# Nanobody design against a putative Flavobacteriaceae endonuclease

Target, a putative endonuclease from Flavobacteriaceae: MPYVYILSNPRRTTLYINFTQDIDTCLAAHRAGTESPFTKKYILVHLIYFEPFEKIETAQARARQLKNWHRAWKWNLIMAANPKLRALSTTDAEPSSASQPYTL

Starting nanobody, numbered sequentially along the chain: QVQLAESGGGLVQAGGSLRLSCAASGRTESFVYMGWFRQAPGKERDFVAGIFVVTGLIYYADSVKGRFTITRDNYKNTLYLQMDSLKPEDTAVYYCKGYYLDGESGVIRRVWGQGTLVTVSS

Predicted starting complex, target first:
């Protein structure tokens, strides 16, 4: 499933915006330092925001749009969804309702 | 815990209209995305329409553009799908889906509703 995702460093001073077909594999590669020299160098390994998409082309276009936003607008978007700027996890299946057992 | 409940399905003639509702209950303060999906007999679930809660950004499947309208009432925490100019090909079980943040754990969670049947007769 396609995603736009935003990573940050532990101090929450820097953002990395991109898209992927497989967010779990992509996040693991960033944590391992094998996905991007930039995210390896600046320790951009905390997921703080995401947007799911049906089509990769739409996710790619959205990522490009967000990269061009004013810095303050990027932070406002993230904080509206994740006001504590928590590092997000994708590992849990939904326990409280009928859920897809397969993917995020 | 978050639950979704769809309503508003039924039998309608081609060219008719229906309005689907999806009521969210439980801890609902942190939805990021909500959407409508449909499953025709013998087929996989297909995307219909989605809304990003914070920005209000909306996407439609090409097959429903201009005929279907997704809206959300933030106060009631309810997602709607207005379906106009219905075709027999729109016959399916319609599902509501939400992505939300579990505010205590930081875990991204996904929830489906039980579905509501829409039948469009020719």
């Amino acid at each position: 499933m396609p995603y736009v995702y935003i990573l940050s460093n532990p101090r929450r001073t820097t953002l990395y915006i991109n898209f992927t077909q497989d967010i779990d594999t992509c996040l693991a590669a960033h944590r391992a330092g094998t996905e991007s020299p930039f995210t390896k160098k600046y320790i951009l390994v905390h997921l703080i925001y995401f947007e799911p998409f049906e089509k990769i082309e739409t996710a790619q276009a959205r990522a490009r749009q967000l990269k061009n936003w004013h810095r303050a607008w990027k932070w406002n978007l993230i904080m509206a969804a994740n006001p504590k700027l928590r590092a997000l996890s994708t590992t849990d299946a939904e326990p409280s309702s009928a859920s897809q057992p397969y993917t995020l | 815990q978050v639950q979704l409940a769809e309503s508003g399905g039924g039998l309608v003639q081609a060219g008719g209209s229906l309005r689907l509702s999806c009521a969210a209950s439980g801890r609902t303060e942190s939805f990021v995305y909500m959407g409508w999906f449909r499953q025709a007999p013998g087929k996989e679930r297909d995307f219909v329409a989605g809304i990003f809660v914070v920005t209000g950004l909306i996407y439609y499947a090409d097959s429903v553009k201009g005929r279907f309208t997704i809206t959300r009432d933030n106060y009631k925490n309810t997602l709607y799908l207005q379906m106009d100019s219905l075709k027999p090909e729109d016959t399916a079980v319609y599902y509501c889906k939400g992505y939300y943040l579990d505010g205590e754990s930081g875990v991204i969670r996904r929830v489906w509703g039980q579905g509501t049947l829409v039948t469009v007769s020719s």

All structures and binding effects here, however plausible, are computed rather than measured.

## G103Y+I108A

In the nanobody's CDR3, Gly103's backbone hydrogen-bonds to target Arg86, while Ile108 packs against target Phe50 and Leu88 and pairs backbones with Ser89. Does G103Y+I108A leave predicted binding unchanged?

Result: No, it drops sharply, and no reliable pose emerges. Alanine may leave a hydrophobic gap, or tyrosine may crowd the loop. The starting design remains the template, the best design so far.

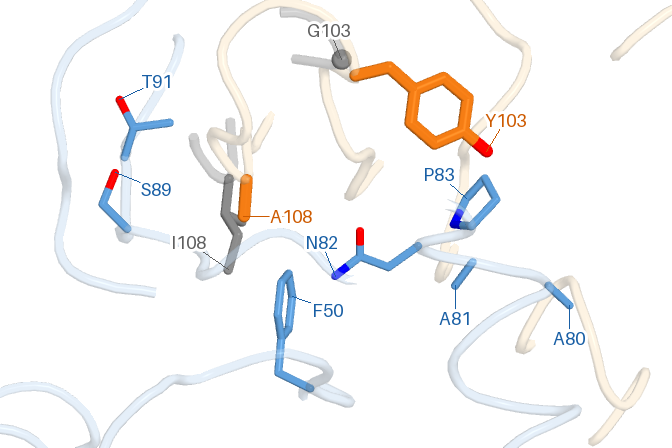
G103Y+I108A near target Phe50, Asn82 and Ser89, with old side chains gray, new ones orange and target residues blue. Each close-up shows one of several predicted models, with close polar atoms joined by dashes; the text counts only contacts that most of the models share.

## V32I

Val32 in CDR1 rests on target Phe50. With V32I, is the binder predicted to become less sticky?

Result: No, stickier. Isoleucine keeps Phe50 and reaches Ala81, probably filling a little spare hydrophobic space. V32I joins the template.

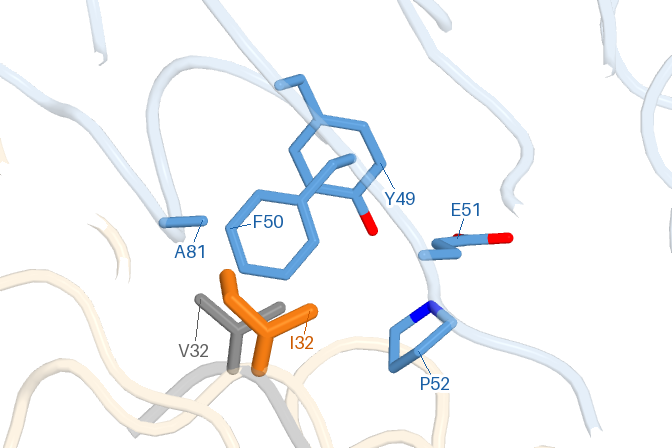
V32I near target Phe50 and Ala81.

## G106M

Gly106 in CDR3 hydrogen-bonds to target Ser89, backbone to backbone. How does G106M affect predicted affinity?

Result: It falls steeply. Methionine keeps that bond and adds Arg86, but the pose shifts: binder Leu101 loses target Phe50 and Asn82, and binder Ile32 loses Ala81. The added bulk seems to displace its neighbors.

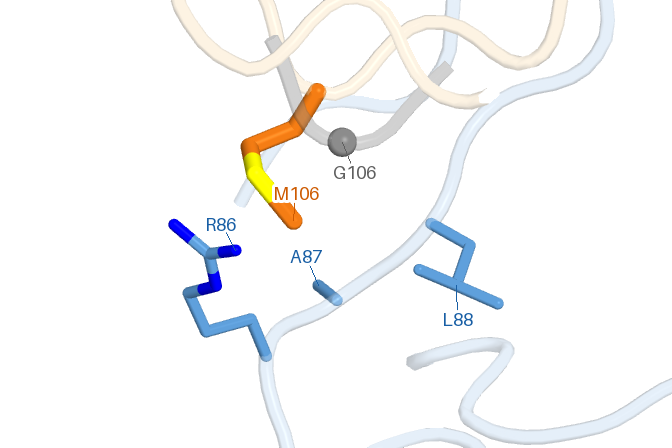
G106M near target Arg86 and Leu88.

## F52I

Phe52 in CDR2 lies against target Glu51, Pro52 and Phe53. Is F52I a predicted downgrade from the template?

Result: Yes, a large one. Isoleucine retains only Glu51, and the binder shifts, pulling its Tyr99 off target Met1 and its Leu101 off Phe50. A branched side chain probably cannot cover this stretch as a flat ring does.

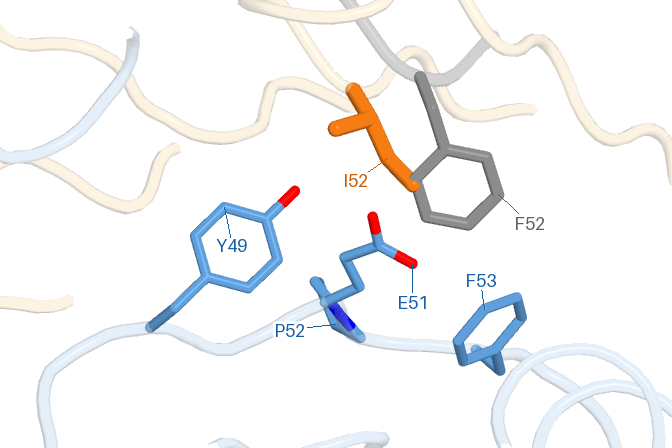
F52I near target Glu51, Pro52 and Phe53.

## F52I+G106M

The binder's Phe52 covers target Glu51 through Phe53, and its Gly106 bonds to Ser89. Does F52I+G106M leave modelled binding unchanged?

Result: No, it goes far down. Ile52 touches Glu51 and Phe53, and Met106 touches Arg86, but the pose moves and binder Leu101 again loses Phe50 and Asn82. Neither change offsets the other.

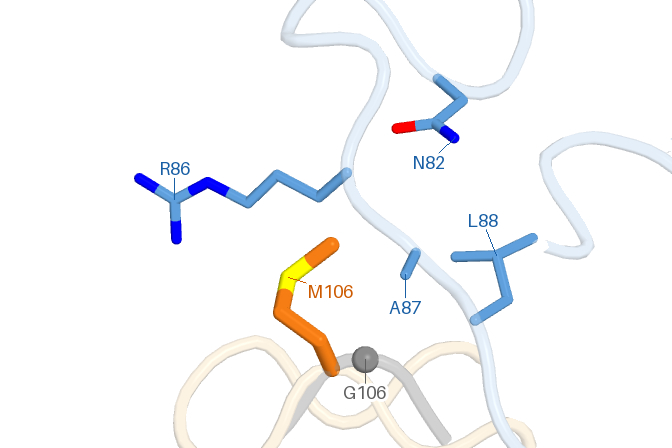
G106M in this variant, near target Arg86 and Leu88.

## Y33V+V107R

Tyr33 in CDR1 sits on target Pro52, and Val107 in CDR3 on target Asp92. Is Y33V+V107R expected to make the binder less sticky?

Result: Yes, much less, with no dependable pose. Losing a ring against proline may outweigh any attraction between arginine and aspartate, though neither change is tested alone.

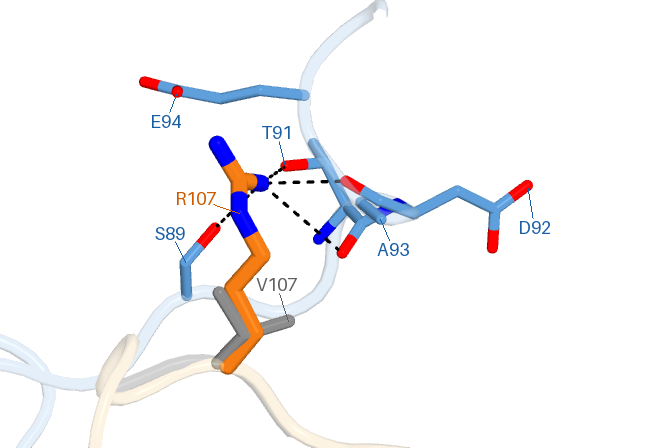
V107R near target Thr91 and Asp92.

## G106M+V107I

Binder Gly106 pairs with target Ser89, and neighboring Val107 touches Asp92. What does G106M+V107I do to predicted affinity?

Result: It falls a long way. Met106 gains Arg86 and Leu88, and Ile107 adds Thr91, yet binder Leu101 still comes away from Phe50 and Asn82. Extra contacts along this loop apparently cannot make up for that.

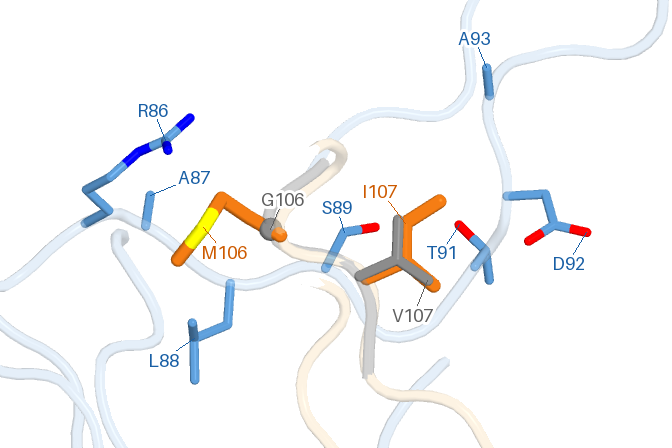
G106M+V107I near target Arg86, Leu88, Thr91 and Asp92.

## G103L+G106M

These CDR3 glycines bond through their backbones to target Arg86 and Ser89, respectively. Should G103L+G106M count as a predicted downgrade?

Result: Yes, a severe one. Leu103 only grazes Arg86, while Met106 packs against Arg86 and gains a hydrogen bond to Ser96. The pose shifts, and binder Leu101 loses the same partners, suggesting it is incompatible with Met106.

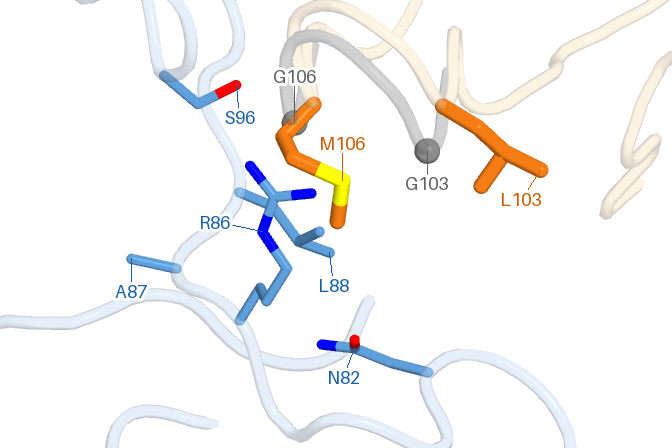
G103L+G106M near target Arg86 and Ser96.

## L101I+G106M

Leu101 in CDR3 nestles against target Phe50, Asn82 and Leu88, while Gly106 bonds to Ser89. Does L101I+G106M leave predicted binding unchanged?

Result: No, it goes up. Ile101 gives up Asn82 but holds Phe50 and Leu88, and Met106 packs against Arg86 and Leu88 with its backbone bond intact. Since G106M alone fares badly on this template, isoleucine's different branching probably makes room for methionine. Both changes are carried forward.

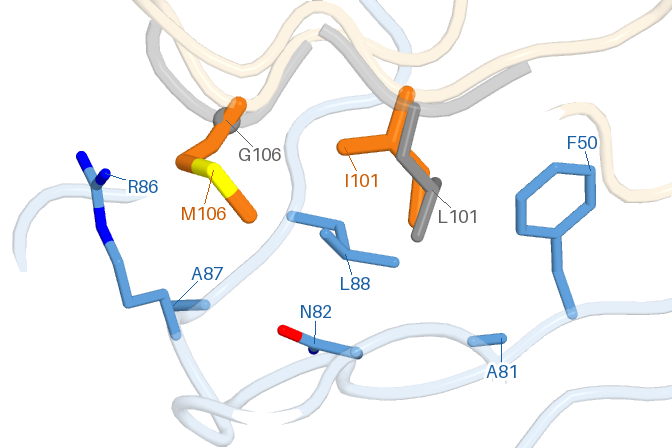
L101I+G106M near target Phe50, Arg86 and Leu88.

## Y99H

Tyr99 in CDR3 contacts target Phe50 and Pro52. Does Y99H make the modelled binder less sticky?

Result: Yes, less sticky, so the template stays. Histidine keeps both partners and adds Met1, so the contacts do not explain the decline.

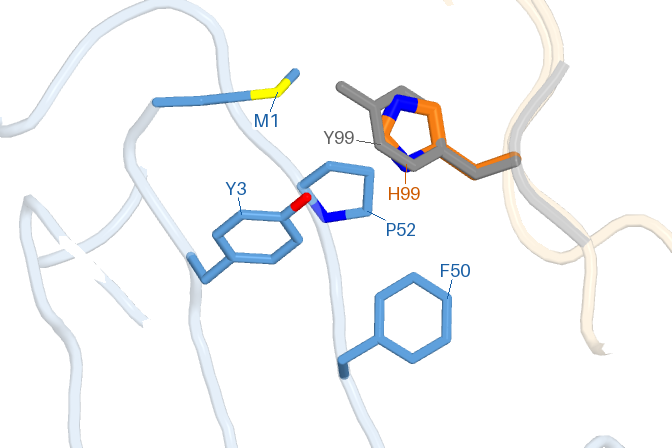
Y99H near target Met1, Phe50 and Pro52.

## G103L

Binder Gly103 still offers a backbone hydrogen bond to target Arg86. How does predicted affinity respond to G103L?

Result: It rises, and G103L enters the template. Leucine merely brushes Ala81 and Arg86. Elsewhere, binder Ser30 gains a hydrogen bond to Ala81's backbone, Ile32 trades Ala81 for Tyr49, and Tyr99 reaches Tyr3. The benefit may be indirect, through a less flexible loop.

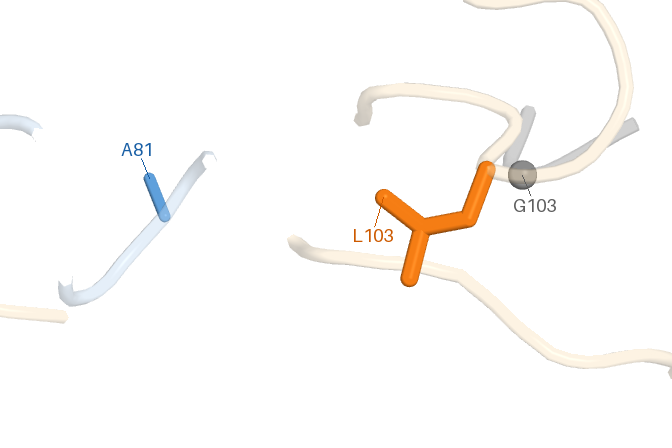
G103L near target Ala81.

## I32V+Y99H+R110F

Binder Ile32 touches target Tyr49, Phe50 and Glu51, and Tyr99 touches Met1, Tyr3, Phe50 and Pro52. Arg110 in CDR3 just skims Tyr3. Is I32V+Y99H+R110F a predicted downgrade?

Result: No, an upgrade, and all three changes are kept. Val32 holds the same partners, His99 loses Tyr3, and Phe110 makes no lasting contact. These contacts do not account for the gain, and no single change can be credited.

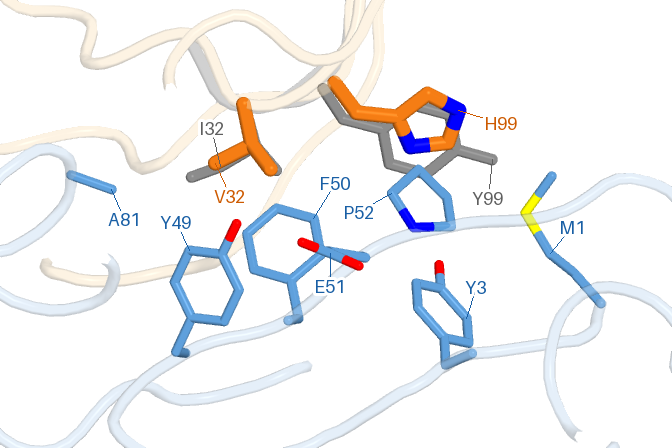
I32V and Y99H near target Tyr3, Tyr49, Phe50 and Pro52.

## F52A

The binder's Phe52 now rests on target Glu51 and Phe53. Does F52A leave computed binding unchanged?

Result: No, it drops heavily. Alanine has no stable contact, binder Val32 loses Glu51, and His99 loses Phe50. The ring appears to brace the surrounding interface.

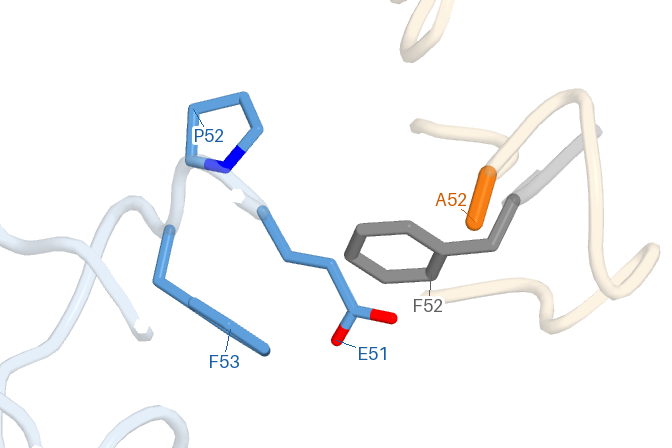
F52A near target Glu51, Pro52 and Phe53.

## S30K+Y100D

Ser30 in CDR1 hydrogen-bonds to the backbone of target Ala81, while Tyr100 in CDR3 scarcely reaches Phe50. Is the S30K+Y100D variant predicted to be less sticky?

Result: Yes, far less, and its pose is uncertain. Losing serine's bond or bringing charges near a hydrophobic patch could be responsible.

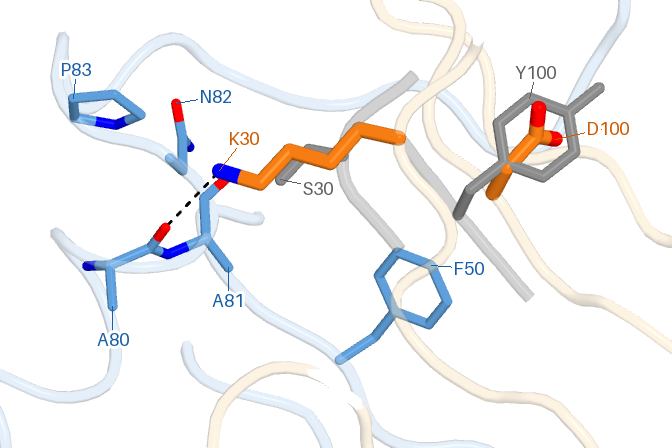
S30K+Y100D near target Phe50 and Ala81.

## F52W+L57V+L103N

In CDR2, Phe52 contacts target Glu51 and Phe53, and Leu57 contacts Arg62. Leu103 in CDR3 grazes Arg86. What happens to predicted affinity with F52W+L57V+L103N?

Result: It falls markedly. Trp52 keeps its partners and hydrogen-bonds to the backbone of target Pro52, Val57 loses Arg62, and Asn103 stays peripheral. Binder Ser30 and Ile101 both lose Ala81. Tryptophan may be too large or valine too short, but the effects cannot be separated.

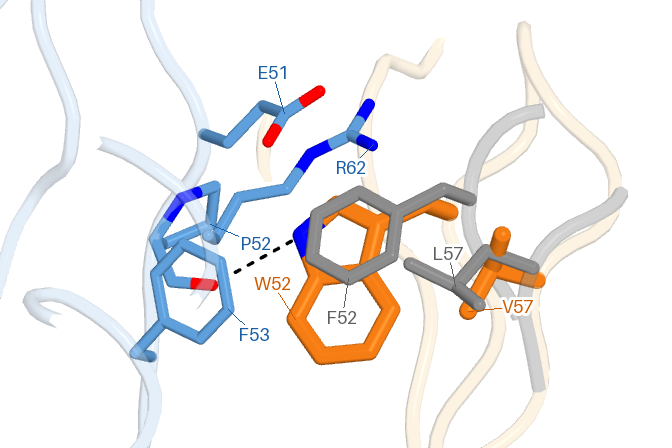
F52W and L57V near target Glu51, Phe53 and Arg62.

## I101W

Binder Ile101 fits among target Phe50, Ala81 and Leu88. Would I101W be a predicted downgrade?

Result: Yes, a major one, with no convincing pose. Tryptophan probably overfills a space that is sensitive even to the difference between leucine and isoleucine.

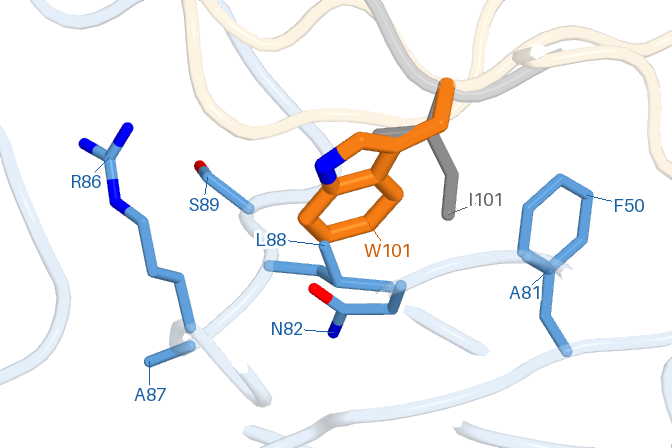
I101W laid onto the template's pose, near target Phe50, Ala81 and Leu88.

## Y59L

Tyr59 in CDR2 packs against target Phe53 and Thr58. Does Y59L leave predicted binding unchanged?

Result: Yes, essentially, and the template stays. Leucine loses Thr58 but keeps Phe53, suggesting that this hydrophobic contact is sufficient.

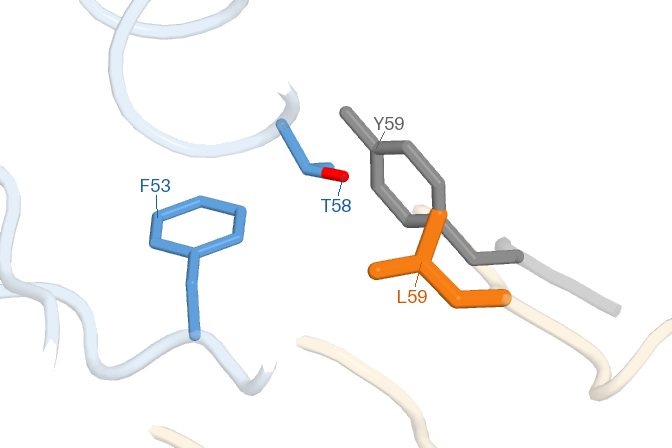
Y59L near target Phe53 and Thr58.

## The best design

The best design carries Y99H+L101I+G103L+G106M+R110F, with position 32 back to valine. It is predicted to bind far better than the start, with a confidently modelled interface.

Its sequence: QVQLAESGGGLVQAGGSLRLSCAASGRTESFVYMGWFRQAPGKERDFVAGIFVVTGLIYYADSVKGRFTITRDNYKNTLYLQMDSLKPEDTAVYYCKGHYIDLESMVIRFVWGQGTLVTVSS

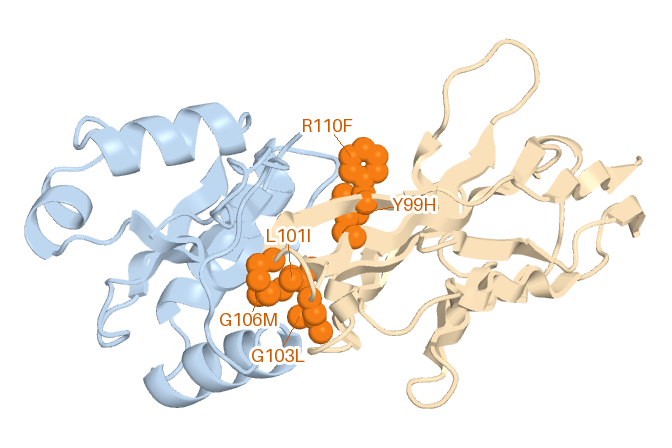
The final complex, with the target pale blue, the binder pale orange and side chains that differ from the start as orange spheres.

## What does this target want from a binder?

The predictions favor close-fitting hydrophobic cover for target Phe50 and Leu88. Binder Ile101 and Ile108 touch both, while valine or isoleucine at 32 and a ring at 99 flank Phe50. Methionine at 106 is favored only alongside Ile101, and Leu103 helps once that pair is present. The backbones of 106 and 108 pair with target Ser89, and binder Ser30 bonds to Ala81.

Along target Glu51 through Phe53, the predictions favor phenylalanine at binder position 52, supported by Tyr33 and by either tyrosine or leucine at 59.

They disfavor smaller side chains at 52, tryptophan at 101, and Met106 together with Leu101. Variants that shrink Tyr33 or Ile108, or put charges at 30 and 100, also fare poorly, though those changes are only tried in combination. Above all, added contacts are not predicted to pay when they dislodge the binder from Phe50.